# Designing a minibinder against a PA2169 family helical bundle

The target is a PA2169 family four-helix-bundle protein from Bacteroidota, possibly a single domain of it: MEESSKKIVATLNDLIQINNDRREGYKVAVAEISDPVLQELFARHSLQSEVFAAELEKQVIELQGEPVEGTRTDGKIFRIWMDIKAALSGNDRKAILNSCEYGEDVALRTYEEALMADVILPVPARQIISKQKRELQEAHNTIKTLRDAPASSARHVF

Our starting minibinder has 63 residues: MSESDELSITIIILLLKLAINDLKDFIKYKKKGDDELAKWRFEMMYKFLKNAKKKIERVIKSE

The two are predicted to dock like this:
Amino acid sequence: MEESSKKIVATLNDLIQINNDRREGYKVAVAEISDPVLQELFARHSLQSEVFAAELEKQVIELQGEPVEGTRTDGKIFRIWMDIKAALSGNDRKAILNSCEYGEDVALRTYEEALMADVILPVPARQIISKQKRELQEAHNTIKTLRDAPASSARHVF
Amino acid sequence: MSESDELSITIIILLLKLAINDLKDFIKYKKKGDDELAKWRFEMMYKFLKNAKKKIERVIKSE
């Protein structure tokens, strides 16, 4: 019982950390990207993760847990978003979008694992996580479409 | 207003939102005594403001 509450809080904190990583990765990209179509998209995705983290933090507080404050300590996820920074230095649009797609896929997998975990999530938390996962799927699809599209048709994806 | 101007205005709005959020984070981390993270947030806020100012100037000059 106390153990299941700890597992629920840990699950929510994993999702908060994924969003903190995603927020920061896109934020760095916004600061460096010159393509205005990508700049708009990356800014929207950064702000999206800020909203997602805030919604999840509220759930942690309602469970009397402590929300995590930083990026995920798993260097794998942080390193993925740092690869976007390296691709920005090369001004390689496809490499940038490949790195974004991979980061989005990691985030989606983390959400899928949270919904399939052995811990029983309270209904409000499950509903928030499911809604956020659907929005992340949309973000992932947008990145894939931009990566695979000719440059002249890229703005129609939005 | 052109589609190019509309996109520029949209980006200005988003950059200003990011800058405001970084400034709020600066206050939070100063209160916690994390001066290094606070400084980083303030610098990011400033980068977004400079980018927005540049875009605003281009919009004004297109008139």

Two binder helices lie across a mostly helical site, where the target's nonpolar Val30, Ala31, Pro36, Ala43 and Leu47 sit among charged residues such as Glu24, Lys27, Glu40 and Glu50. The structures and binding effects here are computed, so treat them as plausible estimates and not measurements. Each trial mutates the parent sequence, meaning the best binder so far.

## The nonpolar center and its charged rim

Trial 1 puts glutamine in place of Leu18, threonine in place of Asn21, leucine in place of Lys47 and methionine in place of Phe48. Predicted affinity decreases sharply. The model cannot place this variant with confidence. In the parent, Leu18 and Phe48 meet over the target's Val30, so a polar amide and the loss of an aromatic ring may both hurt.

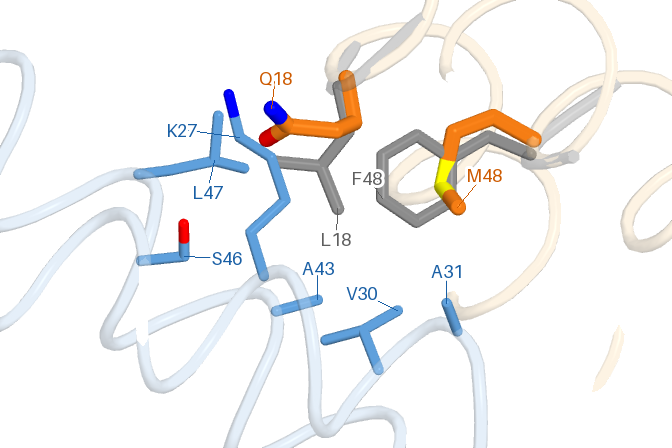
Glutamine in place of Leu18 and methionine in place of Phe48, overlaid on the parent's pose near target Val30 and Ala43, with old side chains gray, new ones orange and target residues blue. Here and below, any dashes link polar atoms that lie close in one sampled model; some don't hold up in repeat predictions, and the text doesn't count them.

Trial 2 has arginine in place of Lys32 and tyrosine in place of Trp40. Predicted binding is much stronger, and this becomes the parent. Arginine keeps the salt bridge to the target's Glu69. Tryptophan rested against the target's Glu24, whereas tyrosine only grazes Glu24 and Val28. These contacts don't explain so large a gain.

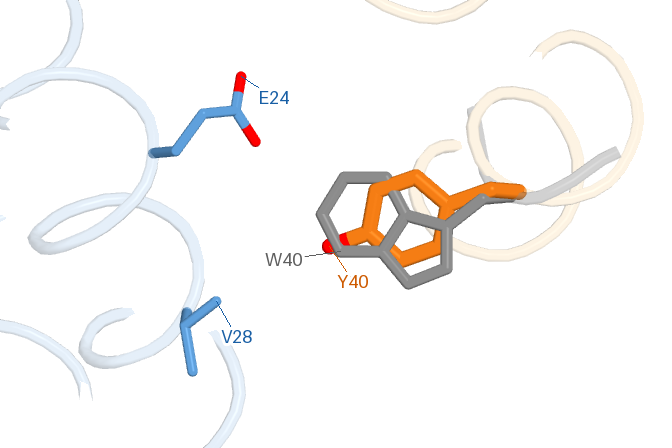
Tyrosine in place of Trp40, with target Glu24 and Val28.

Trial 3 brings lysine in place of Ile20, isoleucine in place of Asn21, arginine in place of Lys24 and tyrosine in place of Met44. The calculation favors it, so all four carry forward. Arg24 gains a salt bridge to the target's Glu50, which Ile21 also touches. Tyr44 extends methionine's contact with target Lys27 to Val28 and Ala31, and the binder's Tyr40 now hydrogen-bonds to target Glu24. Charge pairing and broader packing plausibly both help.

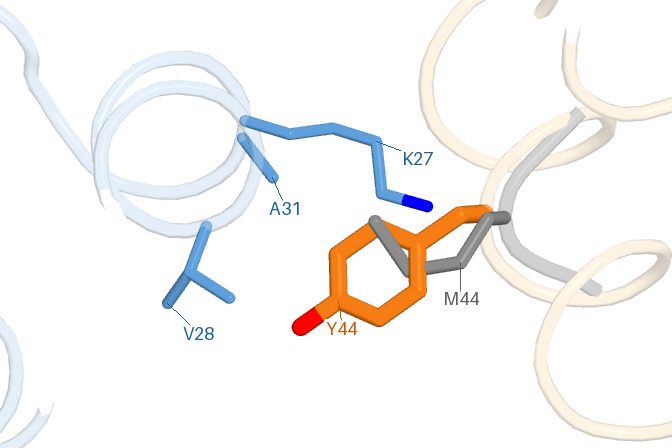
Tyrosine in place of Met44, with target Lys27, Val28 and Ala31.

In trial 4, we have tyrosine in place of Leu7, tryptophan in place of Ile11, proline in place of Ile21 and tyrosine in place of Phe48. We expect a far weaker binder. No reliable pose emerges. Proline may disrupt the first helix, and the larger rings at 7 and 11 may crowd the target's Pro36.

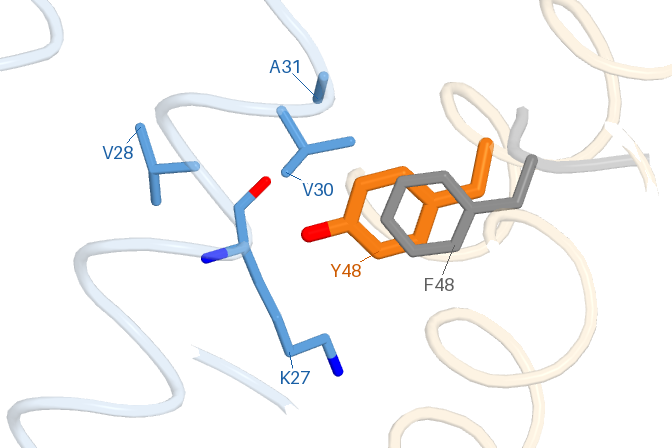
Tyrosine in place of Phe48, with target Lys27, Val30 and Ala31.

Trial 5 uses isoleucine in place of Tyr40 and tyrosine in place of Arg41. Predicted affinity is essentially unchanged, and the parent stays. The hydrogen bond and salt bridge to the target's Glu24 go, leaving Tyr41 packed against it. Arg41 also sat near the target's positive Arg23 and Lys27, so relieving that repulsion may offset the losses.

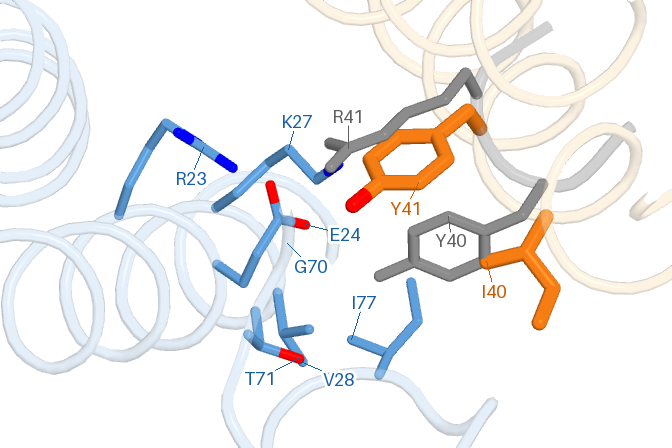
Isoleucine in place of Tyr40 and tyrosine in place of Arg41, with target Arg23, Glu24 and Lys27.

Trial 6 places valine in place of both Leu18 and Phe48. It is strongly disfavored by the calculation. The binder has no dependable pose. Valine is still hydrophobic, but it is shorter and less suited to a helix, and the pair probably leaves the surface around the target's Val30 poorly covered.

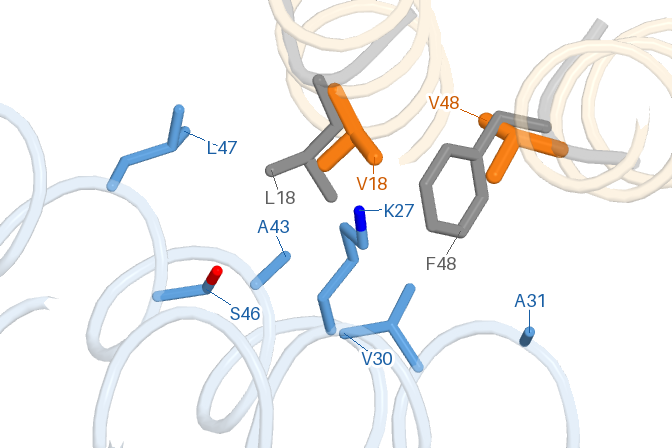
Valine in place of Leu18 and Phe48, overlaid on the parent's pose near target Val30, Ala31 and Ala43.

## The two ends of the interface

Trial 7 tries valine in place of Thr10 and asparagine in place of Arg32. Predicted binding holds about level, so we keep the parent. Valine, similar in shape to threonine, still leans on the target's Glu40. Asparagine gives up the salt bridge to the target's Glu69, suggesting that this peripheral pair is dispensable.

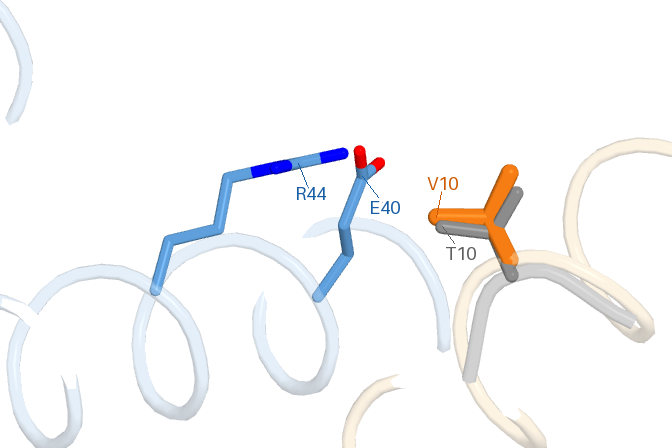
Valine in place of Thr10, with target Glu40 and Arg44.

Trial 8 combines glycine in place of Leu7, glutamate in place of Arg24, glycine in place of Lys28 and histidine in place of Tyr40. Predicted affinity decreases greatly. None of the new residues holds a steady contact. Packing against the target's Pro36 and Glu40 thins, and the bonds to its Glu50 and Glu24 vanish. Glutamate may repel Glu50, while the glycines may loosen the helix.

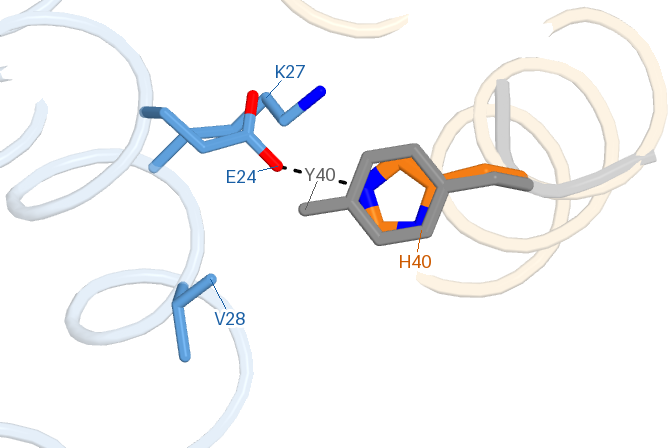
Histidine in place of Tyr40, with target Glu24, Lys27 and Val28.

## The surface around the target's Ala43 and Lys27

Trial 9 introduces phenylalanine in place of Leu14 and tyrosine in place of Leu18. Predicted binding is much weaker. The model finds no convincing placement. Both leucines lie against the target's Ala43, where the helices probably approach too closely for this pair of rings.

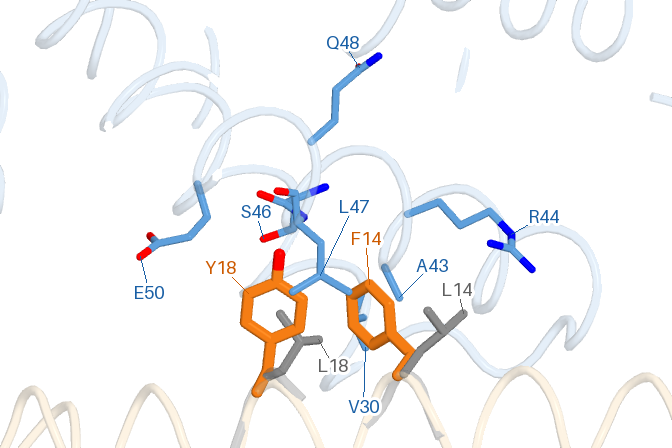
Phenylalanine in place of Leu14 and tyrosine in place of Leu18, overlaid on the parent's pose near target Ala43, Arg44 and Leu47.

Trial 10 has phenylalanine in place of Leu7, isoleucine in place of Leu18, glutamine in place of Arg41 and tyrosine in place of Lys55. The calculation shows no real preference, and the parent remains. Ile18 keeps leucine's partners and adds target Lys27, while Phe7 reaches target Val37. Gln41 trades its salt bridge for a hydrogen bond to target Lys27, and Tyr55 preserves the bond to target Gln39. The binder's Ile11 loses some packing, perhaps canceling any gains.

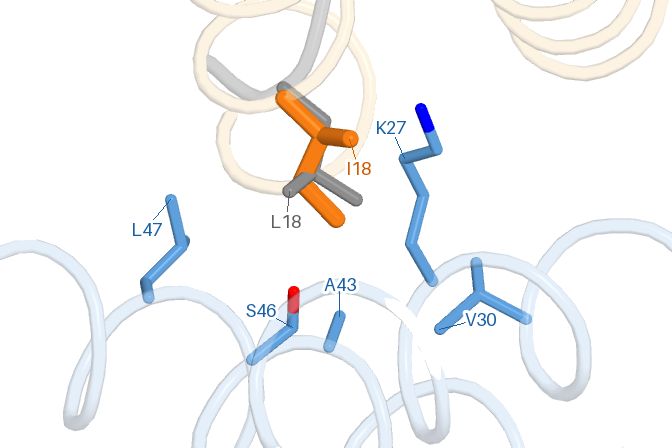
Isoleucine in place of Leu18, with target Lys27, Val30, Ala43 and Leu47.

For trial 11, take lysine in place of Leu7, asparagine in place of Ile21, phenylalanine in place of Tyr29 and tyrosine in place of Phe48. This is expected to be a weaker binder. Lys7 forms a salt bridge to the target's Glu40, and Tyr48 adds a hydrogen bond to the backbone of target Lys27. But Lys7 leaves target Pro36, and Asn21 only brushes target Glu50. The new polar bonds apparently don't repay the lost packing.

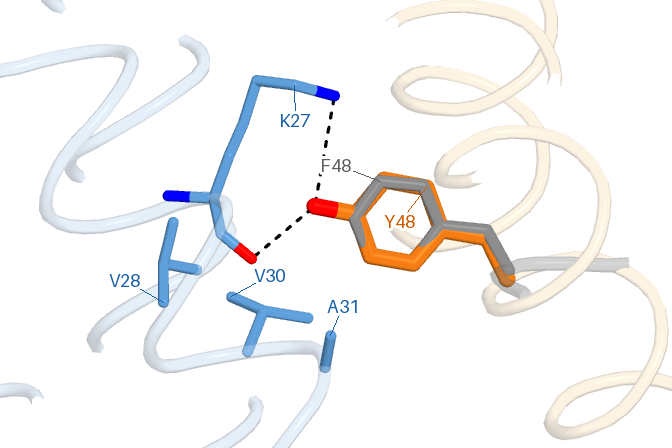
Tyrosine in place of Phe48, with target Lys27, Val30 and Ala31.

Trial 12 puts arginine in place of Leu23 and histidine in place of Arg41. Predicted affinity increases, giving us a new parent. Binder position 23 has no steady contact before or after. His41 lightly touches the target's Glu24 and Lys27, shedding both arginine's salt bridge and its nearby like charges. That relief may help, but tyrosine and glutamine brought no net gain here, and new like-charge pairs appear elsewhere. The cause remains uncertain.

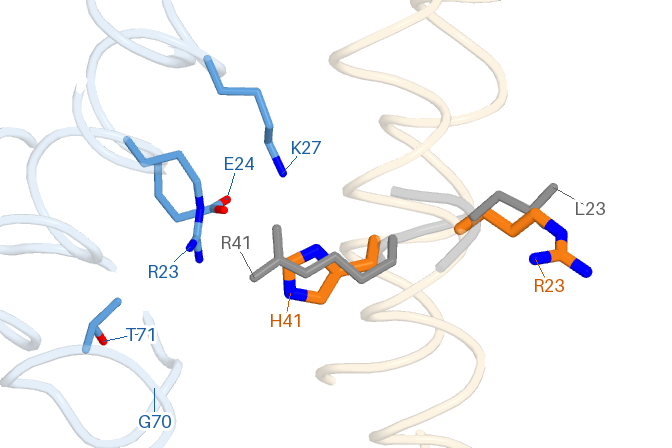
Histidine in place of Arg41 and arginine in place of Leu23, with target Arg23, Glu24 and Lys27.

## Along the first helix

Trial 13 uses leucine in place of Ile11, isoleucine in place of Leu14, lysine in place of Arg32 and tryptophan in place of Phe48. The calculation strongly disfavors it. Positions 11, 32 and 48 keep their partners, but Ile14 loses the target's Glu40 and Leu47, and the binder's Leu18 loses target Val30 and Ala43. Branching at 14 or extra bulk at 48 may be prying the center apart.

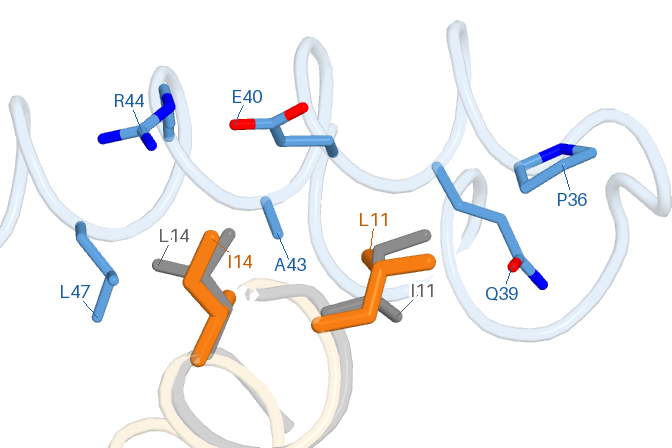
Leucine in place of Ile11 and isoleucine in place of Leu14, with target Pro36, Glu40, Ala43 and Leu47.

Trial 14 has valine in place of Glu3 and isoleucine in place of Leu18. Predicted affinity scarcely moves, and neither mutation is kept. Position 3 makes no lasting contact. Ile18 exchanges the target's Val30 for Lys27 while holding Ala43 and Leu47, again suggesting that an aliphatic side chain of leucine's size fits.

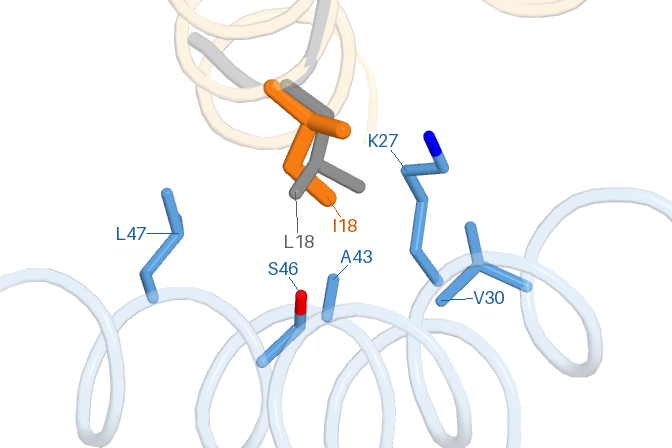
Isoleucine in place of Leu18, with target Lys27, Val30, Ala43 and Leu47.

Trial 15 brings histidine in place of Ile11, leucine in place of Arg24, alanine in place of Lys28 and arginine in place of Lys55. Predicted binding is far weaker. His11 hydrogen-bonds to the target's Glu40, and Arg55 keeps the bond to target Gln39. However, the binder's Leu7 and Thr10 lose their packing, and the salt bridge to target Glu50 disappears. Either loss could contribute.

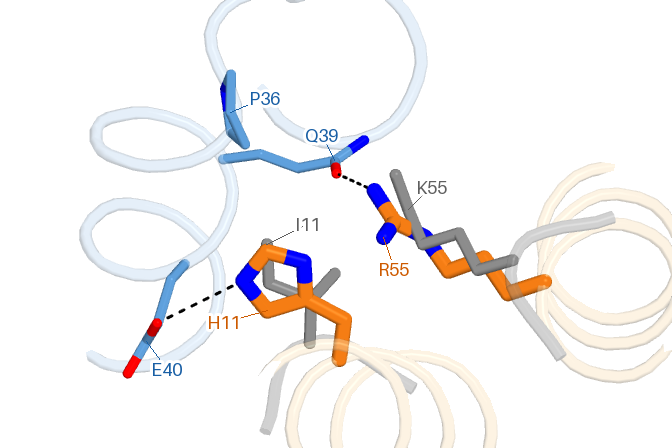
Histidine in place of Ile11 and arginine in place of Lys55, with target Pro36, Gln39 and Glu40.

Trial 16 combines histidine in place of Leu18, phenylalanine in place of Ile21, proline in place of Arg24 and threonine in place of Tyr40. A much weaker binder is expected. Its position on the target is unresolved. Histidine brings polarity to the nonpolar center, and proline cannot pair with target Glu50 and may kink the helix.

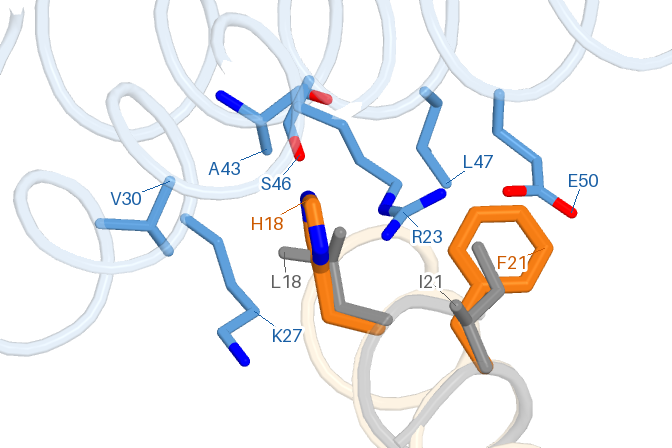
Histidine in place of Leu18 and phenylalanine in place of Ile21, overlaid on the parent's pose near target Val30, Leu47 and Glu50.

## What this target wants

The best design comes from trial 12 and includes the mutations of trials 2 and 3. Its interface is confidently modelled, and its predicted binding is much stronger than at the start.

Its sequence is: MSESDELSITIIILLLKLAKIDRRDFIKYKKRGDDELAKYHFEYMYKFLKNAKKKIERVIKSE

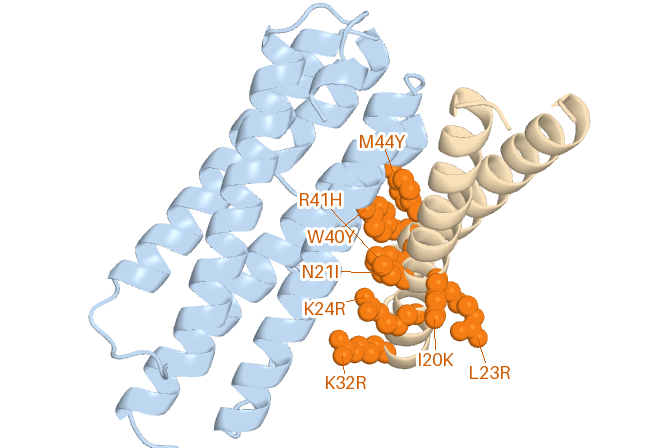
The whole final complex, with the target pale blue, the binder pale orange and side chains that differ from the start as orange spheres.

The predictions favor a closely fitted nonpolar center: leucine at binder position 14, leucine or isoleucine at 18, and phenylalanine at 48, together covering the target's Val30, Ala31, Ala43 and Leu47. They also favor hydrophobic side chains at 7 and 11, against target Pro36 and Glu40.

Around that center, the favored combination has Tyr44 over the target's Lys27 and Val28, Ile21 and Arg24 at its Glu50, and Tyr40 and His41 near its Glu24. Binder Asp22 pairs with target Lys27, and binder Lys55 with target Gln39, though neither is tested alone. Positions 10, 32, 40 and 41 appear more tolerant.

The calculations argue against shrinking or enlarging the central residues, making them polar, putting proline or glycine in the first helix, and trading packing for polar bonds. Because every trial changes several residues, these preferences are inferences from combinations.